# Reading a minibinder's interface with a lumazine-binding protein

The target is a lumazine-binding protein from Xanthomonadales: MNSHRDVLDVAQKYLRGIYIGGSATLHEVFRESARVEDIVTGAFRSRSAAEYIATVASRQSPFAGGEEFAMAPTSITVLGDMAVVTADLRFLGNNYFNVLSFLRDNGRWGIAHKLFGSPRR

The starting design is a 70-residue minibinder: SAYKARLGRKIEAGANQIKKNAGKMSPDDLKRVTDLVADLQAKPASGEPPDAEFEKQIDDALFAIVDAIS

Here is the predicted structure of the unmutated complex.
Amino acid sequence: MNSHRDVLDVAQKYLRGIYIGGSATLHEVFRESARVEDIVTGAFRSRSAAEYIATVASRQSPFAGGEEFAMAPTSITVLGDMAVVTADLRFLGNNYFNVLSFLRDNGRWGIAHKLFGSPRR
Amino acid sequence: SAYKARLGRKIEAGANQIKKNAGKMSPDDLKRVTDLVADLQAKPASGEPPDAEFEKQIDDALFAIVDAIS
């Protein structure tokens, strides 16, 4: 069994879900208990996965806006039932860096935490 | 409802991207994604949320379009 491939598959599904604004897709990759946290505005913000997914699904997606898919993992580390994936994303005209923490629970990998920010101000 | 309107706009976005990018697709891919969107357009969204199965069908069709363009 190749846990790196399994984690990468979930991370890629997450990136495609962000690109299309896919609520059903994002609910599949996020754990129900997951938190999404950022400092994009310069102040800390914490949301449940459900709150975050609703926000993403309510906006025009990069796909609907005709943006090219420009999102990719940049690193992956797997240790037992835990993993971390970093990714670079082009999203609605901006560049973002994602840090995704994963847990394997009952044989299924899911995102337990998303941290993101923009290196540009 | 706002929910039904959002699902409709996702389907419409799929149709628009097929039209915009048809020249990038093989004839087989173009027919397949066109048929997928037509099937979604023919289905009324069931009443109020959540209709997770229908949302999944929409997401899967949008992924098929993305794959056909790539």
């Amino acid at each position: 069994m190749n846990s790196h491939r399994d984690v990468l598959d979930v991370a890629q599904k997450y990136l495609r879900g962000i690109y299309i604004g896919g609520s059903a897709t994002l609910h599949e990759v996020f754990r129900e208990s997951a938190r999404v946290e950022d400092i994009v505005t310069g102040a800390f913000r914490s949301r449940s996965a459900a709150e975050y997914i609703a926000t993403v699904a309510s906006r025009q997606s990069p796909f609907a806006g005709g943006e090219e898919f420009a999102m990719a993992p940049t690193s992956i580390t797997v240790l037992g039932d835990m993993a971390v994936v970093t990714a670079d994303l082009r999203f609605l005209g901006n560049n973002y860096f994602n840090v995704l923490s994963f847990l394997r629970d009952n044989g299924r990998w899911g995102i337990a935490h998303k941290l993101f920010g923009s290196p540009r101000r | 409802s706002a929910y039904k309107a959002r699902l409709g706009r996702k389907i419409e976005a799929g149709a628009n991207q097929i039209k915009k990018n048809a020249g990038k697709m093989s004839p087989d891919d173009l027919k397949r994604v066109t048929d997928l969107v037509a099937d979604l357009q023919a289905k009324p969204a069931s009443g109020e949320p959540p209709d997770a199965e229908f949302e999944k069908q929409i997401d899967d069709a949008l992924f098929a379009i993305v794959d056909a363009i790539s």

The site centres on target Tyr19, Ile20 and Phe63, with Arg16, Glu28 and the stretch from Gly21 to Thr25 nearby. Binder helix 3 makes most of the contacts, while helix 1 reaches target Phe63 and Ala64. Note that each chain has its own Phe63.

All structures and binding verdicts here are computed rather than measured. Each candidate is built from the incumbent, the best design so far, and compared with it.

## Helix 1 and the tail

Evaluate p.Lys20Asn + p.Ser70Gln: better binder, worse, or equivalent? Binder Lys20 grazes target Gly66; binder Ser70 has no lasting contact.

Prediction: A far better binder, and the new incumbent. Neither new residue holds a target contact, so the interface offers no explanation.

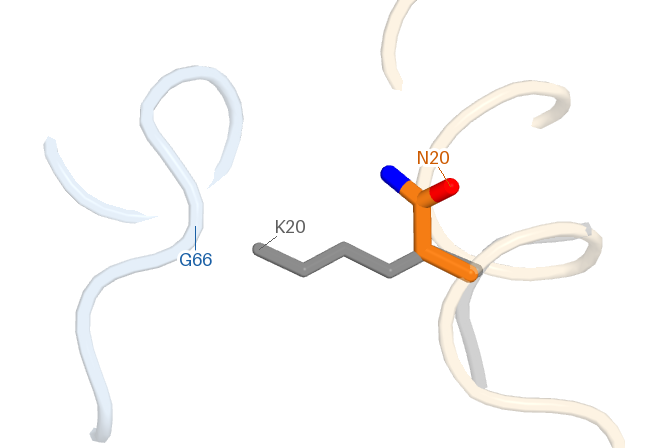
Mutation p.Lys20Asn near target Gly66, with the old side chain gray, the new orange and the target blue. In every panel, a dashed line is a polar contact in that particular model; the discussion ignores those that don't recur across predictions.

Would p.Lys10Met + p.Asn20Lys be worth keeping? Binder Lys10 skims target Ile20 through Ser23, while binder Asn20 stays clear.

Prediction: Yes, binding improves, and both mutations carry forward. Binder Ala13 now meets target Phe63, whose backbone gains a hydrogen bond from binder Gln17. Methionine may suit the nonpolar target Ile20, and the reversion suggests the asparagine is dispensable.

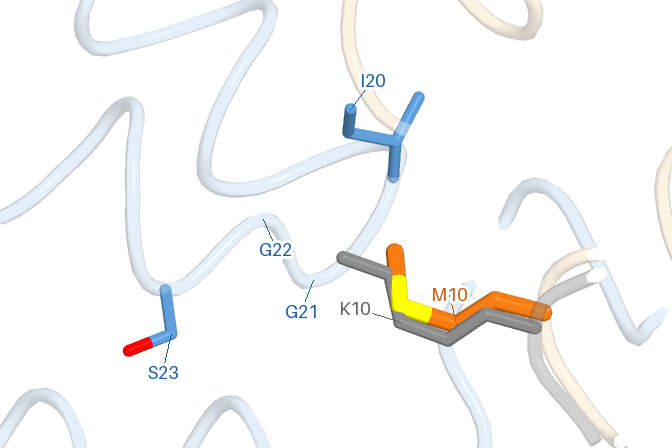
Mutation p.Lys10Met beside target Ile20 through Ser23.

## The face of helix 3

Does p.Leu62Gln + p.Phe63Ser compromise recognition? Binder Leu62 rests against target Ile20 and Phe63; binder Phe63 covers target Arg16, Ile20 and Thr25.

Prediction: Yes, recognition suffers, and the incumbent stays. Glutamine keeps leucine's partners, while serine hydrogen-bonds to target Arg16 but leaves Ile20 and Thr25. Polar bonds seem poor compensation for lost nonpolar surface.

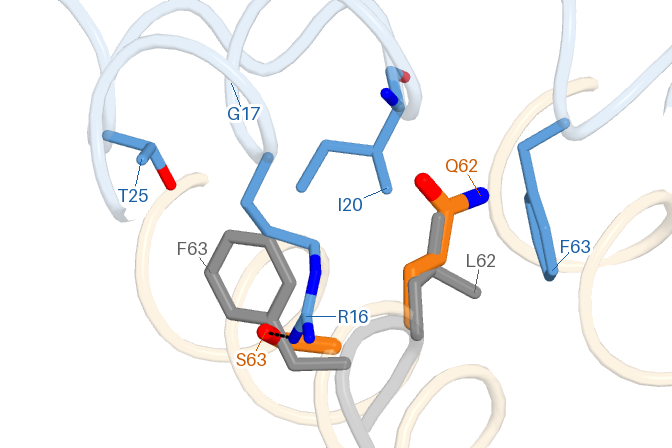
Mutations p.Leu62Gln + p.Phe63Ser with target Arg16, Ile20, Thr25 and Phe63.

At the same positions, is p.Leu62Ala + p.Phe63Glu better, worse, or equivalent?

Prediction: Far worse. Alanine retains leucine's partners with less bulk, and glutamate only hydrogen-bonds to target Thr25. Placing a charge beside target Ile20 may be costly.

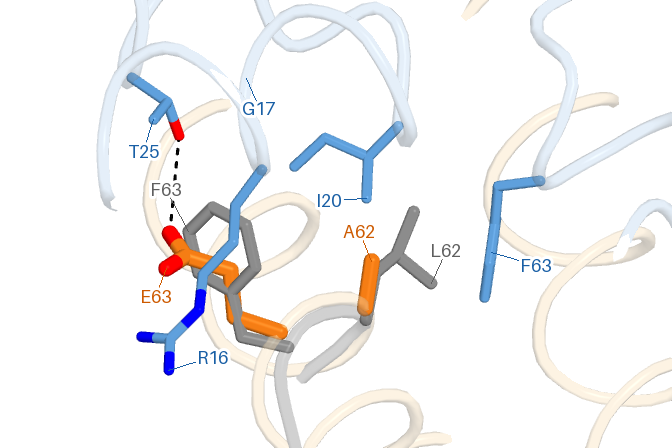
Mutations p.Leu62Ala + p.Phe63Glu with target Arg16, Ile20, Thr25 and Phe63.

Is p.Asp59Thr + p.Leu62Met worth adopting? Besides the leucine, this replaces binder Asp59, which touches target Ile20 and Gly22 and hydrogen-bonds to Thr25's backbone and side chain.

Prediction: No, binding declines sharply. Methionine keeps leucine's contacts, but threonine retains only target Ile20. The lost hydrogen bonds probably matter, despite a new one from binder Glu55 to target Ala24's backbone.

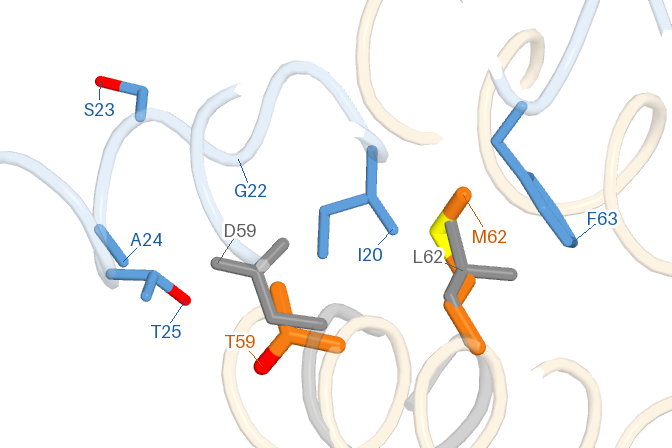
Mutations p.Asp59Thr + p.Leu62Met with target Ile20, Gly22, Thr25 and Phe63.

Does p.Glu55Pro + p.Asp67Leu impair recognition? Binder Glu55 brushes target Ser23 and Ala24; binder Asp67 forms a salt bridge with target Arg16.

Prediction: Yes, recognition is impaired. The bridge disappears, although binder Arg6 gains a hydrogen bond to target Ser23. Proline may also strain helix 3, so either mutation could be responsible.

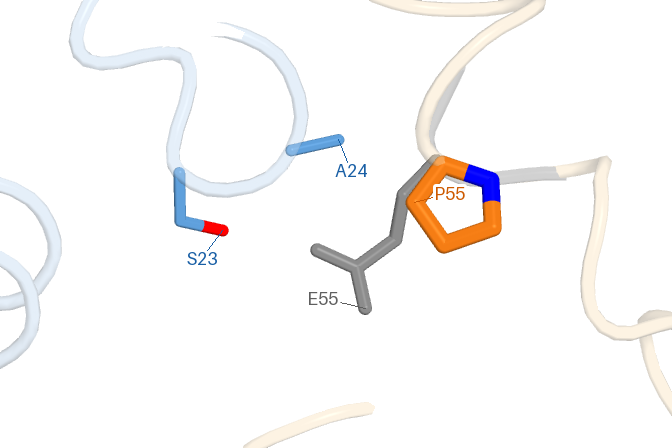
Mutation p.Glu55Pro beside target Ser23 and Ala24.

How does p.Leu62Asn + p.Gln70Asn compare with the incumbent? Binder Leu62 spans target Ile20 and Phe63; binder Gln70 just reaches target Phe69.

Prediction: A far worse binder. Its placement is too uncertain to read contacts from, though a short polar residue plausibly fits the leucine's hydrophobic setting poorly.

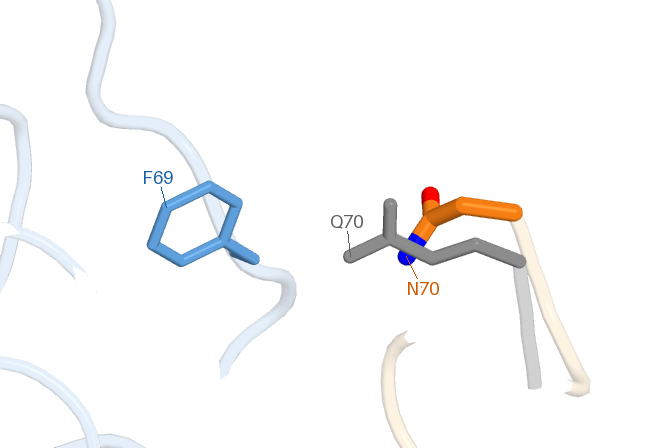
Mutation p.Gln70Asn near target Phe69, with the candidate overlaid on the incumbent's pose.

Would p.Arg6Asn + p.Phe63Met earn a place? Binder Arg6, in helix 1, leans on target Ala57; binder Phe63 lies across target Arg16, Ile20 and Thr25.

Prediction: No, binding declines. Methionine keeps the ring's partners, while asparagine hardly reaches target Ala57. Either that retreat or methionine's flexibility might be the cost.

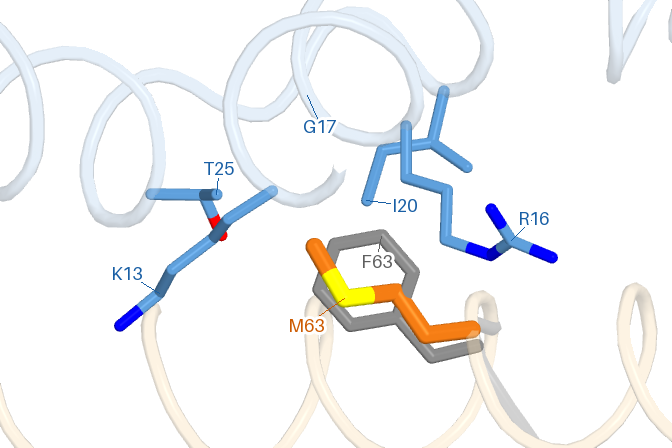
Mutation p.Phe63Met with target Arg16, Ile20 and Thr25.

Does p.Leu36Ala + p.Phe63Glu compromise recognition? It replaces the same ring and binder Leu36, a helix 2 residue outside the interface.

Prediction: Yes, severely. Glutamate forms salt bridges with target Lys13 and Arg16 and hydrogen-bonds to Thr25, but leaves Ile20, and binder Asp67 loses its bridge. Charge pairs apparently cannot offset those losses; the alanine may also loosen the fold.

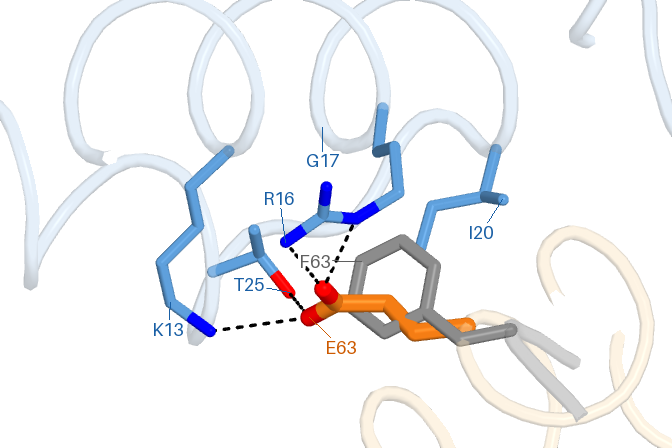
Mutation p.Phe63Glu with target Lys13, Arg16, Ile20 and Thr25.

## The hydrophobic patch and its borders

Evaluate p.Gln17Arg + p.Lys56Arg: better, worse, or equivalent? Binder Gln17 touches target Phe63 and bonds to its backbone; binder Lys56 sits near the similarly charged target Lys13.

Prediction: Equivalent, so the incumbent stays. Binder Arg17 adds a hydrogen bond to target Tyr19 and contact with Gly66, and binder Arg56 pairs with target Glu28. Competition from water may limit their value.

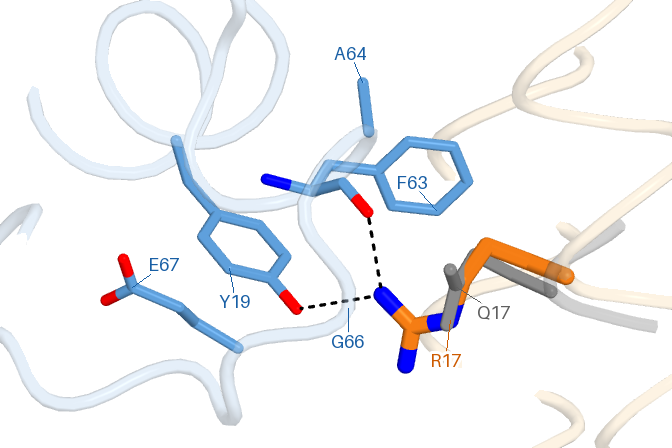
Mutation p.Gln17Arg with target Tyr19, Phe63 and Gly66.

Is p.Arg32Glu + p.Leu62Phe worth keeping? Binder Arg32, in helix 2, has no regular target partner; binder Leu62 meets target Ile20 and Phe63.

Prediction: No, binding weakens. The ring keeps leucine's partners, but target Phe63 loses its contact with binder Ala13 and its hydrogen bond with binder Gln17. The extra bulk may displace helix 1.

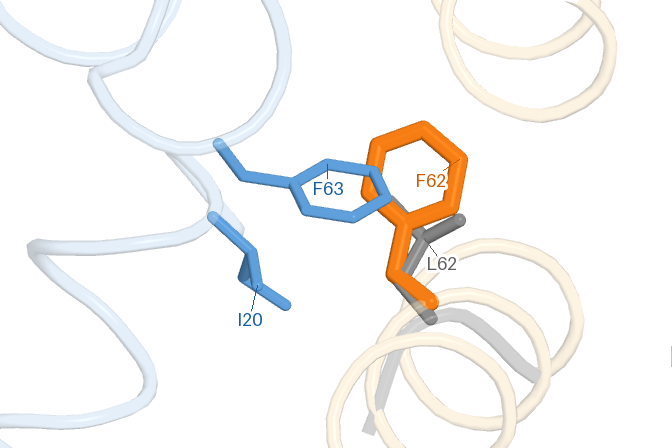
Mutation p.Leu62Phe with target Ile20 and Phe63.

Does p.Arg6Asn + p.Phe63Glu harm recognition? The outgoing arginine contacts target Ala57, and the outgoing ring contacts target Arg16, Ile20 and Thr25.

Prediction: Yes, greatly. Asparagine bonds to target Ala57's backbone, glutamate bonds only to target Thr25, and binder Gln17 loses its hydrogen bond. The methionine candidate shares p.Arg6Asn and suffers less, which points to glutamate.

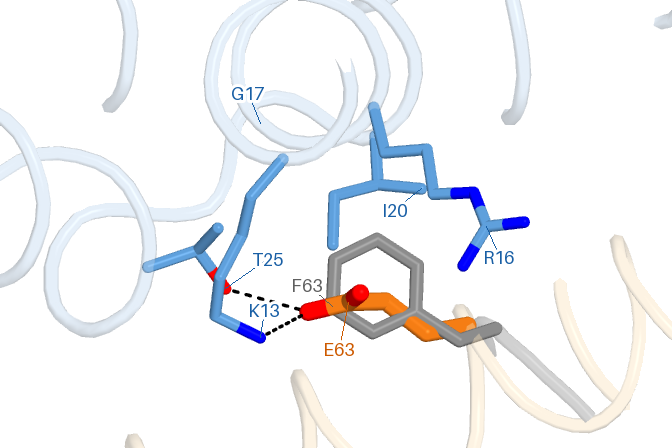
Mutation p.Phe63Glu among target Arg16, Ile20 and Thr25.

Is p.Pro44Leu + p.Phe63Ile better, worse, or equivalent? The same ring goes, along with binder Pro44, which sits in helix 2 without a target partner.

Prediction: Better, and it becomes the incumbent. Isoleucine rests on target Arg16 and Ile20, and binder Val66 gains target Phe69. The branched side chain may fit more snugly, or leucine, still outside the interface, may steady helix 2.

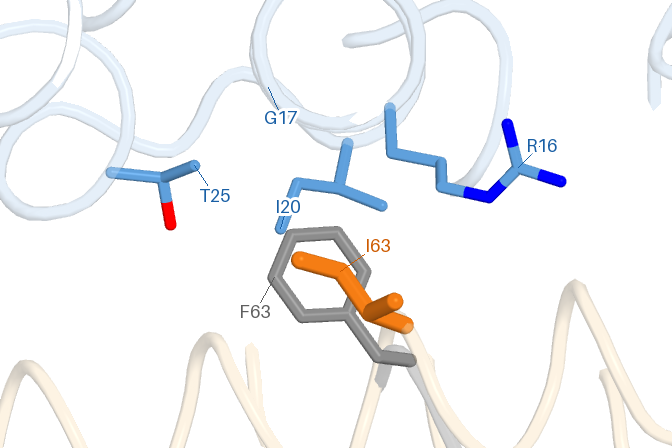
Mutation p.Phe63Ile with target Arg16, Ile20 and Thr25.

## The polar rim

Would p.Gln17Met + p.Asp67Thr be worth adopting? Binder Gln17 bonds to target Phe63's backbone, and binder Asp67 pairs with target Arg16.

Prediction: Not especially; binding barely changes. Both polar links vanish, though methionine still touches target Phe63 and binder Asp59 settles against target Thr25. The links appear replaceable, suggesting that the earlier p.Glu55Pro + p.Asp67Leu decline involves more than a lost bridge.

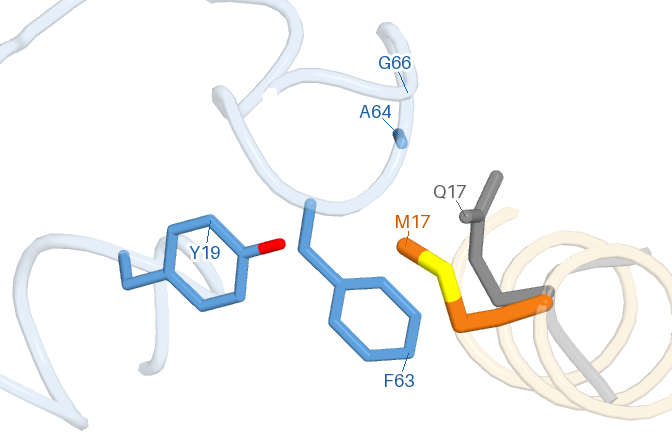
Mutation p.Gln17Met with target Tyr19, Phe63, Ala64 and Gly66.

Does p.Arg6Lys + p.Lys20Arg compromise recognition? Binder Arg6 now skims target Gly21, Ser23 and Ala57; binder Lys20 grazes target Gly66.

Prediction: No, recognition is essentially unaffected, and the incumbent stays. Lysine rests on target Ala57 and arginine grazes target Gly66. Preserving charge at the periphery probably disturbs little.

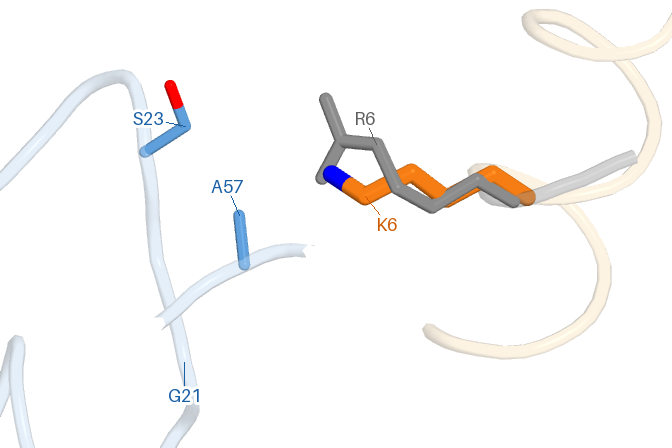
Mutation p.Arg6Lys with target Gly21, Ser23 and Ala57.

Evaluate p.Lys56Asn + p.Asp59Glu: better, worse, or equivalent? Binder Lys56 now touches target Ala24 and pairs with Glu28, near Lys13; binder Asp59 hydrogen-bonds to target Thr25.

Prediction: Equivalent, and not adopted. Asparagine loses the salt bridge, while glutamate keeps aspartate's bonds and adds others to the backbone of target Ser23 and Ala24. The effects may cancel, or both may be small.

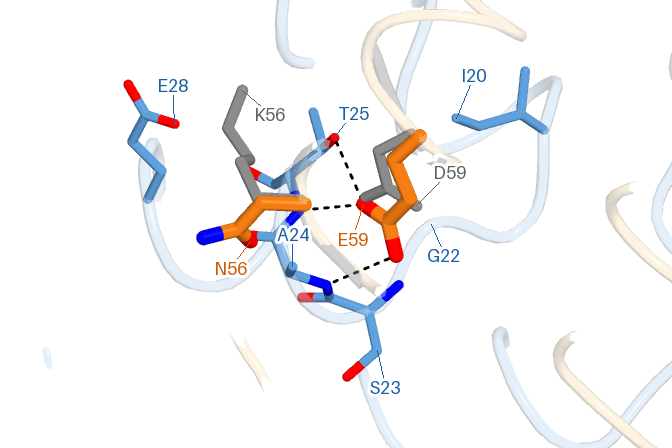
Mutations p.Lys56Asn + p.Asp59Glu with target Ser23, Ala24, Thr25 and Glu28.

## The whole interface

The best design carries p.Lys10Met + p.Pro44Leu + p.Phe63Ile + p.Ser70Gln and is predicted to bind far better than the start, with a confidently modelled interface.

Its sequence is: SAYKARLGRMIEAGANQIKKNAGKMSPDDLKRVTDLVADLQAKLASGEPPDAEFEKQIDDALIAIVDAIQ

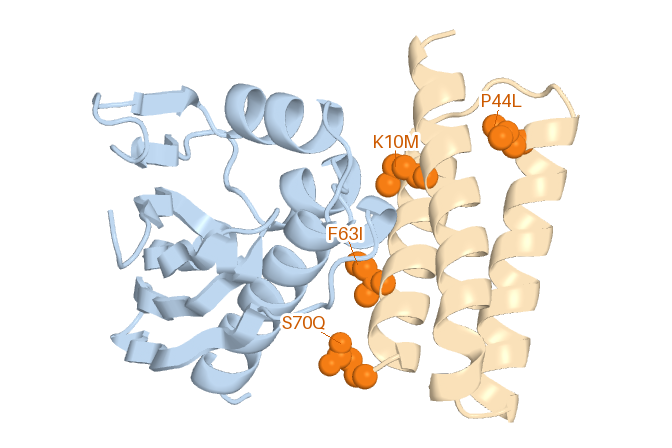
The final complex, with the target pale blue, the binder pale orange and side chains changed from the start as orange spheres.

What does this target want? The predictions favor a nonpolar face on binder helix 3, with Leu62, Ile63, Ile65 and Val66 covering target Tyr19, Ile20, Phe63 and Phe69, supported by binder Ala13 and Gln17. They also favor an acid at binder position 59, aspartate or glutamate, that hydrogen-bonds to target Thr25. Binder positions 17, 56 and 67 appear more forgiving, and extra salt bridges promise no gain.

Because the mutations come in pairs, these preferences remain inferences. Within that limit, the predictions favor keeping leucine at binder position 62, where every replacement tried accompanies a decline, and avoiding glutamate or serine at 63, threonine at 59 and proline at 55.